# Side-chain changes in a minibinder against LpxI

The target is the bacterial UDP-2,3-diacylglucosamine diphosphatase LpxI.

Target sequence: MSLNQDCIGMIAGGGQFPLLFIEAAHQAGRKVFVVAHRSETDERVAQAADQVCWVKLGQLGKIIRFFKQSGVFEAVFLGTITKTQIFRDVLPDLKGLSLWNKIDIRQDDAILRAVAEALEQANIKVLESTLYLEHLLFPKGVLTRKKPTKNQRQDIEFGWRNARAIGSLDIGQCVVVRDCAVMAVEAIDGTDATILRGGRLASEQAVVVKVRKPNQDFRFDLPATGIGTIEAIRETKGSVLAVEAGQSLLFDRQEMIAAADTAKIVVVGIEERQDGTLDF

Starting binder sequence: GLEELKARLAELKAERLKYFMAAEAEAEIQVGKVVEAYARSGGAITPRQFLSEVKATIMFQFIQASRETTDITEEIEAIEERIRELERGQ

Here is the predicted structure of the unmutated complex.
Amino acid sequence: MSLNQDCIGMIAGGGQFPLLFIEAAHQAGRKVFVVAHRSETDERVAQAADQVCWVKLGQLGKIIRFFKQSGVFEAVFLGTITKTQIFRDVLPDLKGLSLWNKIDIRQDDAILRAVAEALEQANIKVLESTLYLEHLLFPKGVLTRKKPTKNQRQDIEFGWRNARAIGSLDIGQCVVVRDCAVMAVEAIDGTDATILRGGRLASEQAVVVKVRKPNQDFRFDLPATGIGTIEAIRETKGSVLAVEAGQSLLFDRQEMIAAADTAKIVVVGIEERQDGTLDF
Amino acid sequence: GLEELKARLAELKAERLKYFMAAEAEAEIQVGKVVEAYARSGGAITPRQFLSEVKATIMFQFIQASRETTDITEEIEAIEERIRELERGQ
Repeated sequence: MSLNQDCIGMIAGGGQFPLLFIEAAHQAGRKVFVVAHRSETDERVAQAADQVCWVKLGQLGKIIRFFKQSGVFEAVFLGTITKTQIFRDVLPDLKGLSLWNKIDIRQDDAILRAVAEALEQANIKVLESTLYLEHLLFPKGVLTRKKPTKNQRQDIEFGWRNARAIGSLDIGQCVVVRDCAVMAVEAIDGTDATILRGGRLASEQAVVVKVRKPNQDFRFDLPATGIGTIEAIRETKGSVLAVEAGQSLLFDRQEMIAAADTAKIVVVGIEERQDGTLDF
Repeated sequence: GLEELKARLAELKAERLKYFMAAEAEAEIQVGKVVEAYARSGGAITPRQFLSEVKATIMFQFIQASRETTDITEEIEAIEERIRELERGQ
């Protein structure tokens, strides 16, 4: 088997990212060999692919065989996959096993890490999903016409320290602050629910700060921000969305910025310097 | 014949199960190593990280068994389809 340096593999789920990746990879001069999942992957992804292999979820042996026969030695995971279906074909065998019955795979990326390890042991390197998608990453700087006020900057800096602290404890990534007091901390309920809860407690002028997780694995855990986040902030009369730059995708950037400008919400991407100060 | 296909199907399913039983045994060994690493971490590994690693360790072994039994699973599917065809033709 010879390596094909002109191609990259993609294990594709649903949603818009697989097609965006193919378009970007082609612009970079790479062919994309797609493993598509029945009932998950959009037909347009298969049509755009340079080669396609249709699988049922959980057919890892077939995936590895396809990539190896095609000379693929590196791949990305993109799109949403129903994780509970990965073992569907062998579920009767697994249901009789004590260890299987003690684990809950529905809410954890553990299964994707295990799949990636199996691919790497088969000499297929799993790359970060941001490859060729850097233009979709949340940028540094003020995105909106309004800049943060002095008080808003104080709340951003306060929120940042608190968001980092809760992240270091593996609790969550987002805090909602007002006047240097924490209104809400993201835990299991996710970012939008936290914004609504904290914004209601703040009544107005809430500052939302979201940072990356310390152990974020960009091969799978690729968070996104979009117009829904702005709508949650507007609903509670919040004033700022501050997001760590380069660590998440920004969906519908132009629409999101327009909504923020209309609602007079400041949106800013933040970098942390080596000395711990914030750049935005 | 139909009875021969059913006997072969049972044989293949039994063979596949042996791979998953072996994977379970290996997973228990590897989880033991993860527990030891967590105990030695001095708090550097959080409980959530530990539980996630235990799950990933177990899943890896079952994924390897699934990978190793790909040909068996394909044969099972082919025989199941053939049996369905014969039963409809009765």

All structures and binding outcomes described here are computed predictions, and none has been measured.

## The middle of helix 2 and the face of helix 1

The K55T mutant is predicted to bind more tightly than the starting design, the initial reference. Lys55, in binder helix 2, forms a salt bridge with target Asp108, whereas threonine rests against target Gln107 and Ala110. A compact side chain that fits this surface may be worth more than a flexible charge pair. K55T is carried forward.

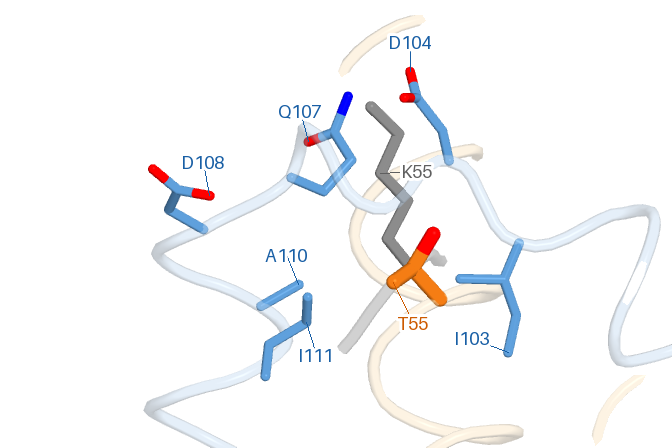
K55T, with the old side chain in gray, the new one in orange and target residues, including Gln107, Asp108 and Ala110, in blue. Throughout, dashed lines are the polar contacts of just the one model drawn; the text follows the consensus of the predictions, so the two can differ.

E24R with M59Y leaves the design a weaker predicted binder, and the reference stands. In binder helix 1, Glu24 lies against target Leu97 and Leu99 and hydrogen-bonds to the backbone of Ser98 and Leu99. Arginine, which cannot replace a carboxylate as an acceptor, keeps only the Leu97 contact. In helix 2, replacing Met59 with tyrosine exchanges target Trp100 for Ile86, while binder Thr55 loses target Gln107. Either change could be responsible.

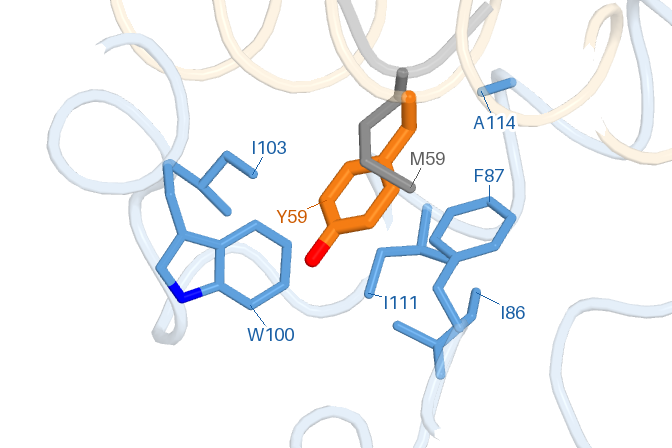
M59Y among target Ile86, Phe87, Trp100, Ile103 and Ile111.

In predicted binding, the mutant combining R16N and A27W is essentially unchanged. Both positions lie in binder helix 1. Arg16 contacts target Val90, while asparagine only grazes Leu91 and Leu94. Tryptophan turns the marginal contact of binder Ala27 with target Leu99 into fuller packing. Further contacts appear, including a hydrogen bond from binder Thr55 to the backbone of target Asp104. The effects may be small or may cancel, and neither change is kept.

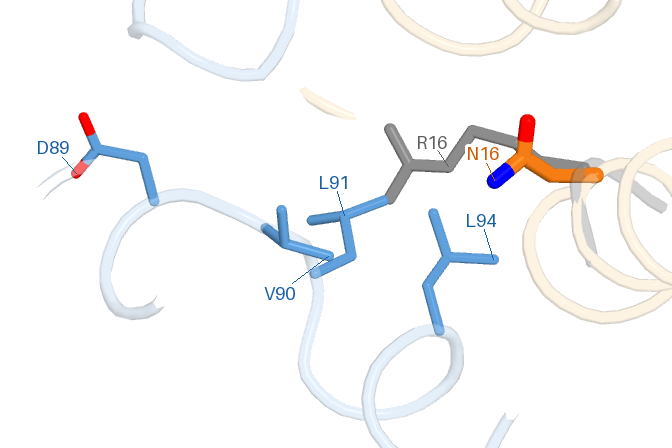
R16N beside target Asp89, Val90, Leu91 and Leu94.

If R16I and E24W are applied together, binding is expected to fall sharply. Binder Ile16 finds no stable partner. Trp24 spreads over target Leu94, Leu97, Leu99 and Trp100 but lacks the backbone hydrogen bonds of glutamate, and helix 2 also loses contacts, including the bond from Ser52 to target Arg113. Both mutants that replace Glu24 fare worse, suggesting that its hydrogen bonds matter more than added hydrophobic surface, although neither isolates it. The pair is discarded.

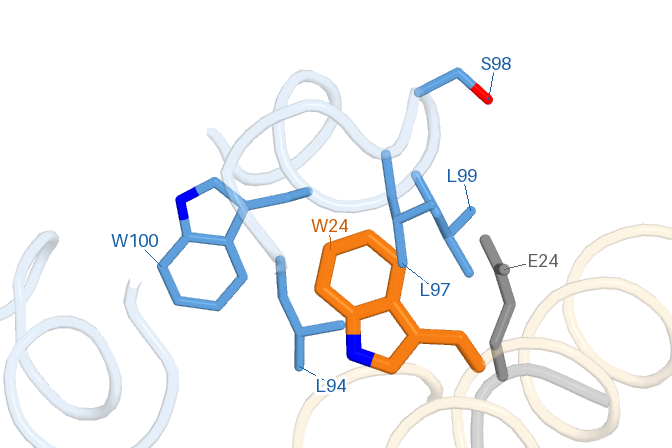
E24W against target Leu94, Leu97, Ser98, Leu99 and Trp100.

M59F probably makes no difference to binding, according to the prediction. Like binder Met59, phenylalanine sits among target Phe87, Trp100, Ile103 and Ile111. It also reaches Ile105 and Ala110, while binder Ile63 loses target Leu60. This hydrophobic pocket seems to accept a ring without rewarding it, so the earlier E24R and M59Y result more plausibly reflects the arginine or the tyrosine hydroxyl. Met59 stays.

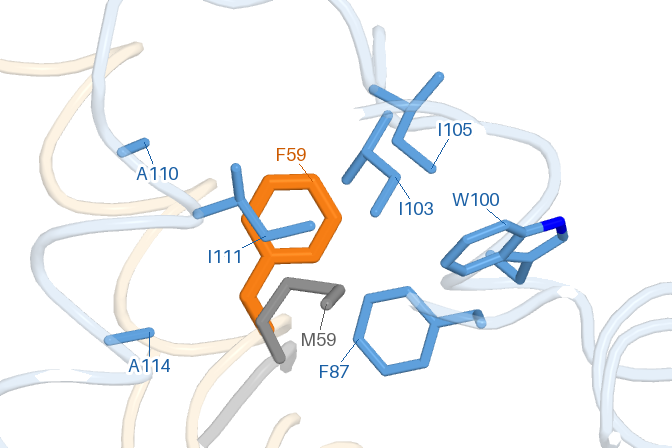
M59F surrounded by target Phe87, Trp100, Ile103, Ile105 and Ile111.

R16Y appears inconsequential for modelled binding and is not retained. Tyrosine leans on target Leu91 where arginine met Val90. Since a neutral aromatic residue serves about as well as a charged one, binder position 16 looks permissive. This points further toward E24W as the main liability in its pairing with R16I.

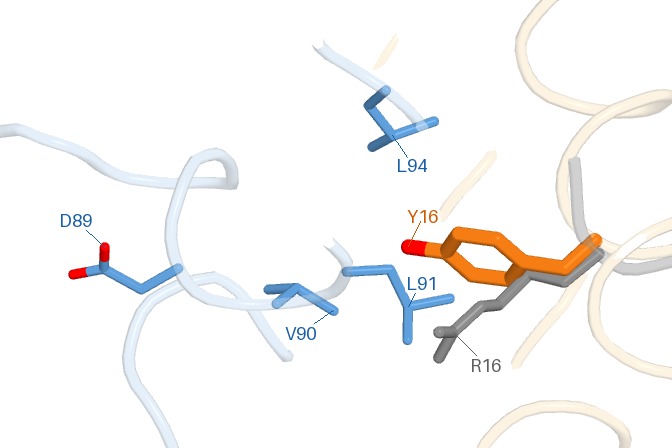
R16Y near target Asp89, Val90, Leu91 and Leu94.

## The flanks of the helix 2 contact surface

The L51A mutant is computed to bind more tightly than the reference and replaces it. Binder Leu51 has no persistent target contact, and alanine merely brushes target Gln107. Farther along helix 2, Ser66 gains a hydrogen bond to the backbone of target Gly61, binder Thr70 shifts from target Gly61 to Arg65, and binder Phe60 loses target Gln121. The local contacts do not explain the gain, though removing bulk may let the helix settle differently.

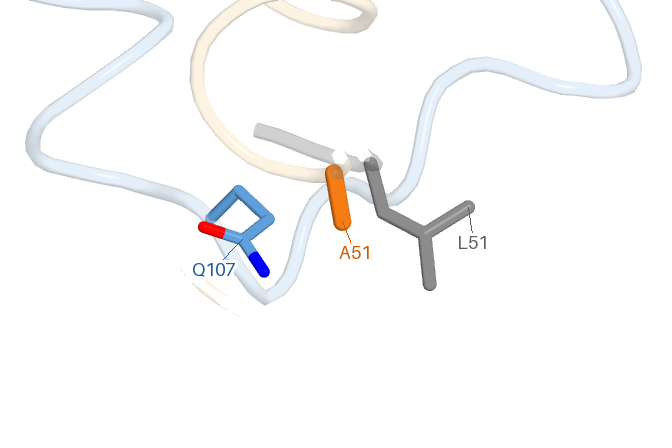
L51A next to target Gln107.

K13R with S66Q yields a weaker binder in the prediction, so neither is adopted. At position 13 in binder helix 1, lysine and arginine alike scarcely reach target Asp93. Binder Gln66 replaces the serine's bond to target Gly61 with bonds to the backbone of Gly58 and Ile86, and also meets Phe87 and Val90. Meanwhile, binder Phe62 loses target Leu99 and Ile103. The longer side chain may win its contacts at the expense of central packing, although a contribution from K13R cannot be excluded.

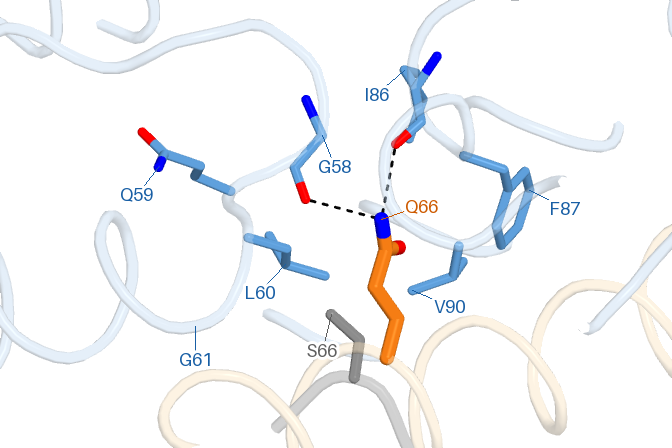
S66Q with target Gly58, Gly61, Ile86, Phe87 and Val90.

As for Q64L, computed binding is about the same. Gln64, in binder helix 2, skims target Ala118 and Gln121, and leucine retains only a faint contact with Gln121. Hydrophobicity presumably adds little when the side chain does not engage the surface. The reference keeps glutamine.

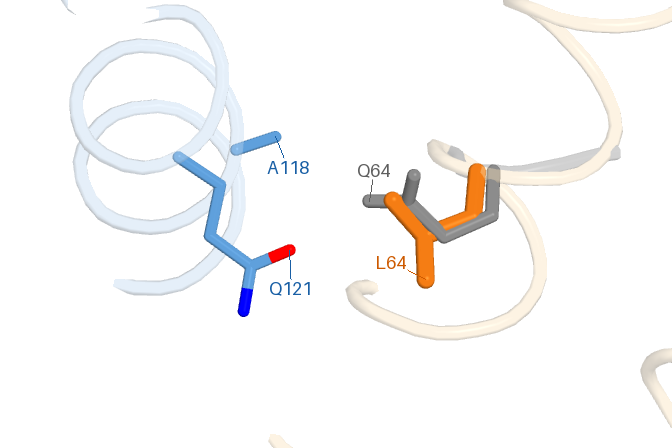
Q64L beside target Ala118 and Gln121.

If R48H and T70R are introduced, predicted binding drops steeply, and both are set aside. In the reference, these positions lie toward opposite ends of the helix 2 contact surface: Arg48 forms a salt bridge with target Asp170, and Thr70 rests against target Arg65. The mutant cannot be placed reliably on the target, so its contacts are unknown. On chemical grounds, a mostly neutral histidine could weaken the salt bridge, and arginine could be repelled by target Arg65.

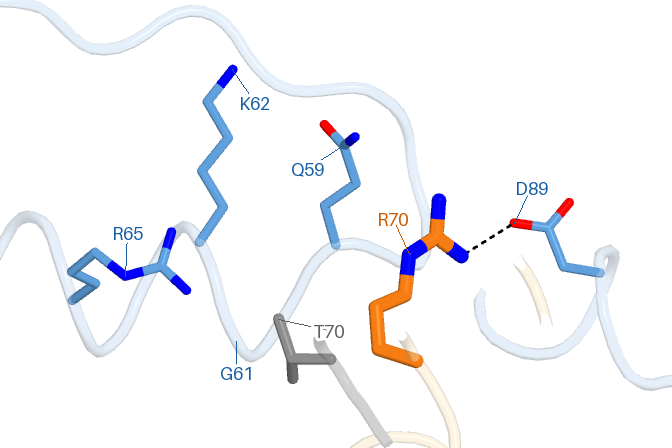
T70R with target Gln59, Gly61, Lys62, Arg65 and Asp89.

## The target surface from Leu99 to Ala110

E28D with I58V appears strongly detrimental to predicted binding and is not kept. Each change shortens a binder side chain by one carbon without altering its partners: position 28 in helix 1 still meets target Leu99, and position 58 in helix 2 still meets Leu99 and Ile103. Among shifts elsewhere, binder Arg48 loses its salt bridge with target Asp170, and binder Leu17 parts from target Leu97. Looser packing is possible, but the contacts do not clearly account for so large a decline.

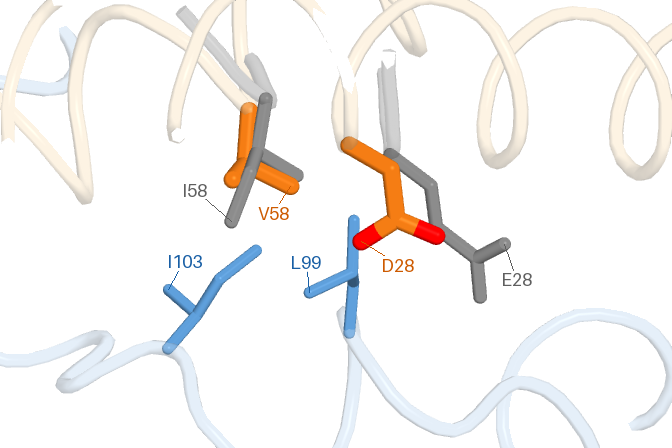
I58V and E28D against target Leu99 and Ile103.

E28V with T55N probably impairs binding severely, the calculations indicate, and the reference is retained. Like glutamate, binder Val28 contacts target Leu99. Binder Asn55 gives up the threonine's fit against target Gln107 and Ala110 for a hydrogen bond to the backbone of Asp104. Losing the packing that accompanied K55T is a plausible cause. However, both mutants that replace Glu28 fare much worse, so this glutamate may matter more than its contacts suggest.

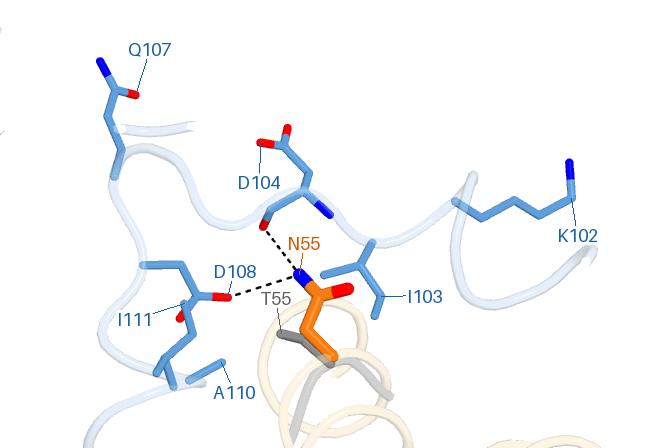
T55N near target Asp104, Gln107, Asp108 and Ala110.

## The C-terminal part of helix 2

The E74D mutant is expected to bind about as tightly as the reference. Binder Glu74 lies along target Arg65 and forms a salt bridge with it. Aspartate loses the packing but pairs with both Lys62 and Arg65 of the target. Negative charge may therefore count for more than length beside this basic patch. Glu74 remains.

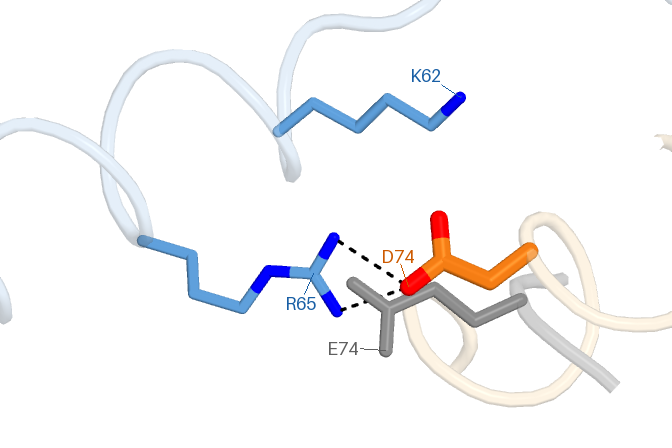
E74D facing target Lys62 and Arg65.

Q64M with R67I leaves the design a stronger predicted binder, and both changes are carried forward. Binder Met64 settles against target Ala118, which glutamine hardly reached. Binder Arg67 contacts target Ile64, whereas isoleucine covers Leu60 and Gly61 as well. Binder Phe60 regains target Gln121, and binder Thr70 returns from target Arg65 to Gly61, which loses its bond to binder Ser66. Better nonpolar coverage is the likely explanation. The neutral Q64L result does not assign the gain to R67I, because methionine makes a contact that leucine does not.

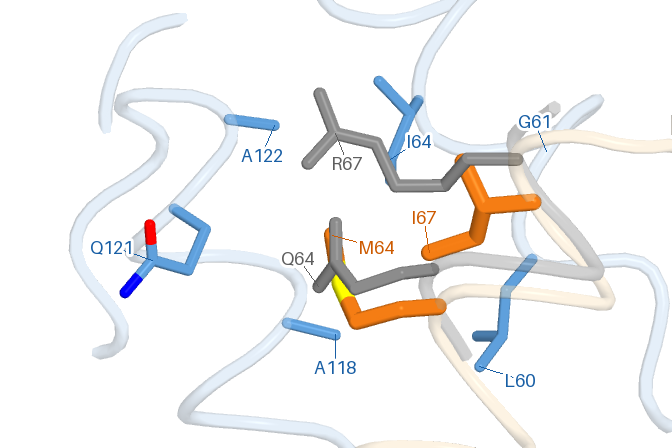
R67I and Q64M with target Leu60, Gly61, Ile64, Ala118 and Gln121.

## The interface as a whole

The best design of the series carries L51A, K55T, Q64M and R67I. It is predicted to bind far better than the starting design, through a confidently modelled interface.

Final binder sequence: GLEELKARLAELKAERLKYFMAAEAEAEIQVGKVVEAYARSGGAITPRQFASEVTATIMFQFIMASIETTDITEEIEAIEERIRELERGQ

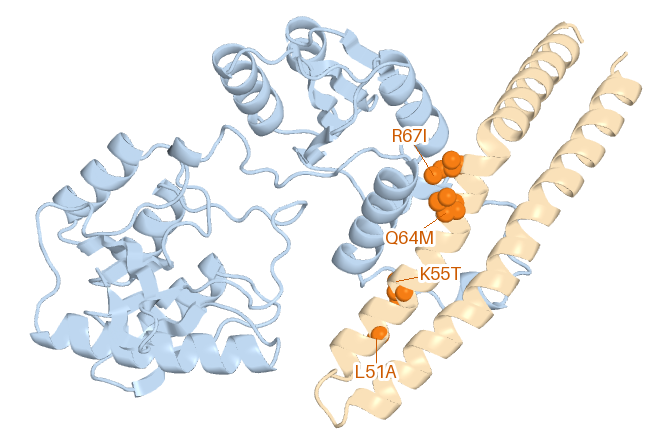
The final complex, with the target in pale blue, the binder in pale orange and side chains that differ from the start as orange spheres.

The predictions favor a hydrophobic face on binder helix 2. Ile58, Met59 and Phe62 cover the target region around Phe87, Leu99, Trp100 and Ile103, with phenylalanine also accepted at binder position 59. Binder Phe60, Ile63, Met64 and Ile67 extend this face over the target helices bearing Leu60 and Ala118. Smaller residues are preferred at binder positions 51 and 55, namely alanine and threonine.

Around this core, the favored design keeps complementary polar groups: Glu24 for the target backbone at Ser98 and Leu99, Arg48 for target Asp170, and acidic residues at 71 and 74 for target Arg65. Binder position 16 allows some variety. On the less certain evidence of paired changes, the predictions argue against replacing binder Glu24, Glu28, Arg48 or Thr55, shortening Ile58, lengthening Ser66, or placing a positive charge at position 70. Additional contacts seem to offer little when they displace the central packing or the backbone hydrogen bonds of Glu24.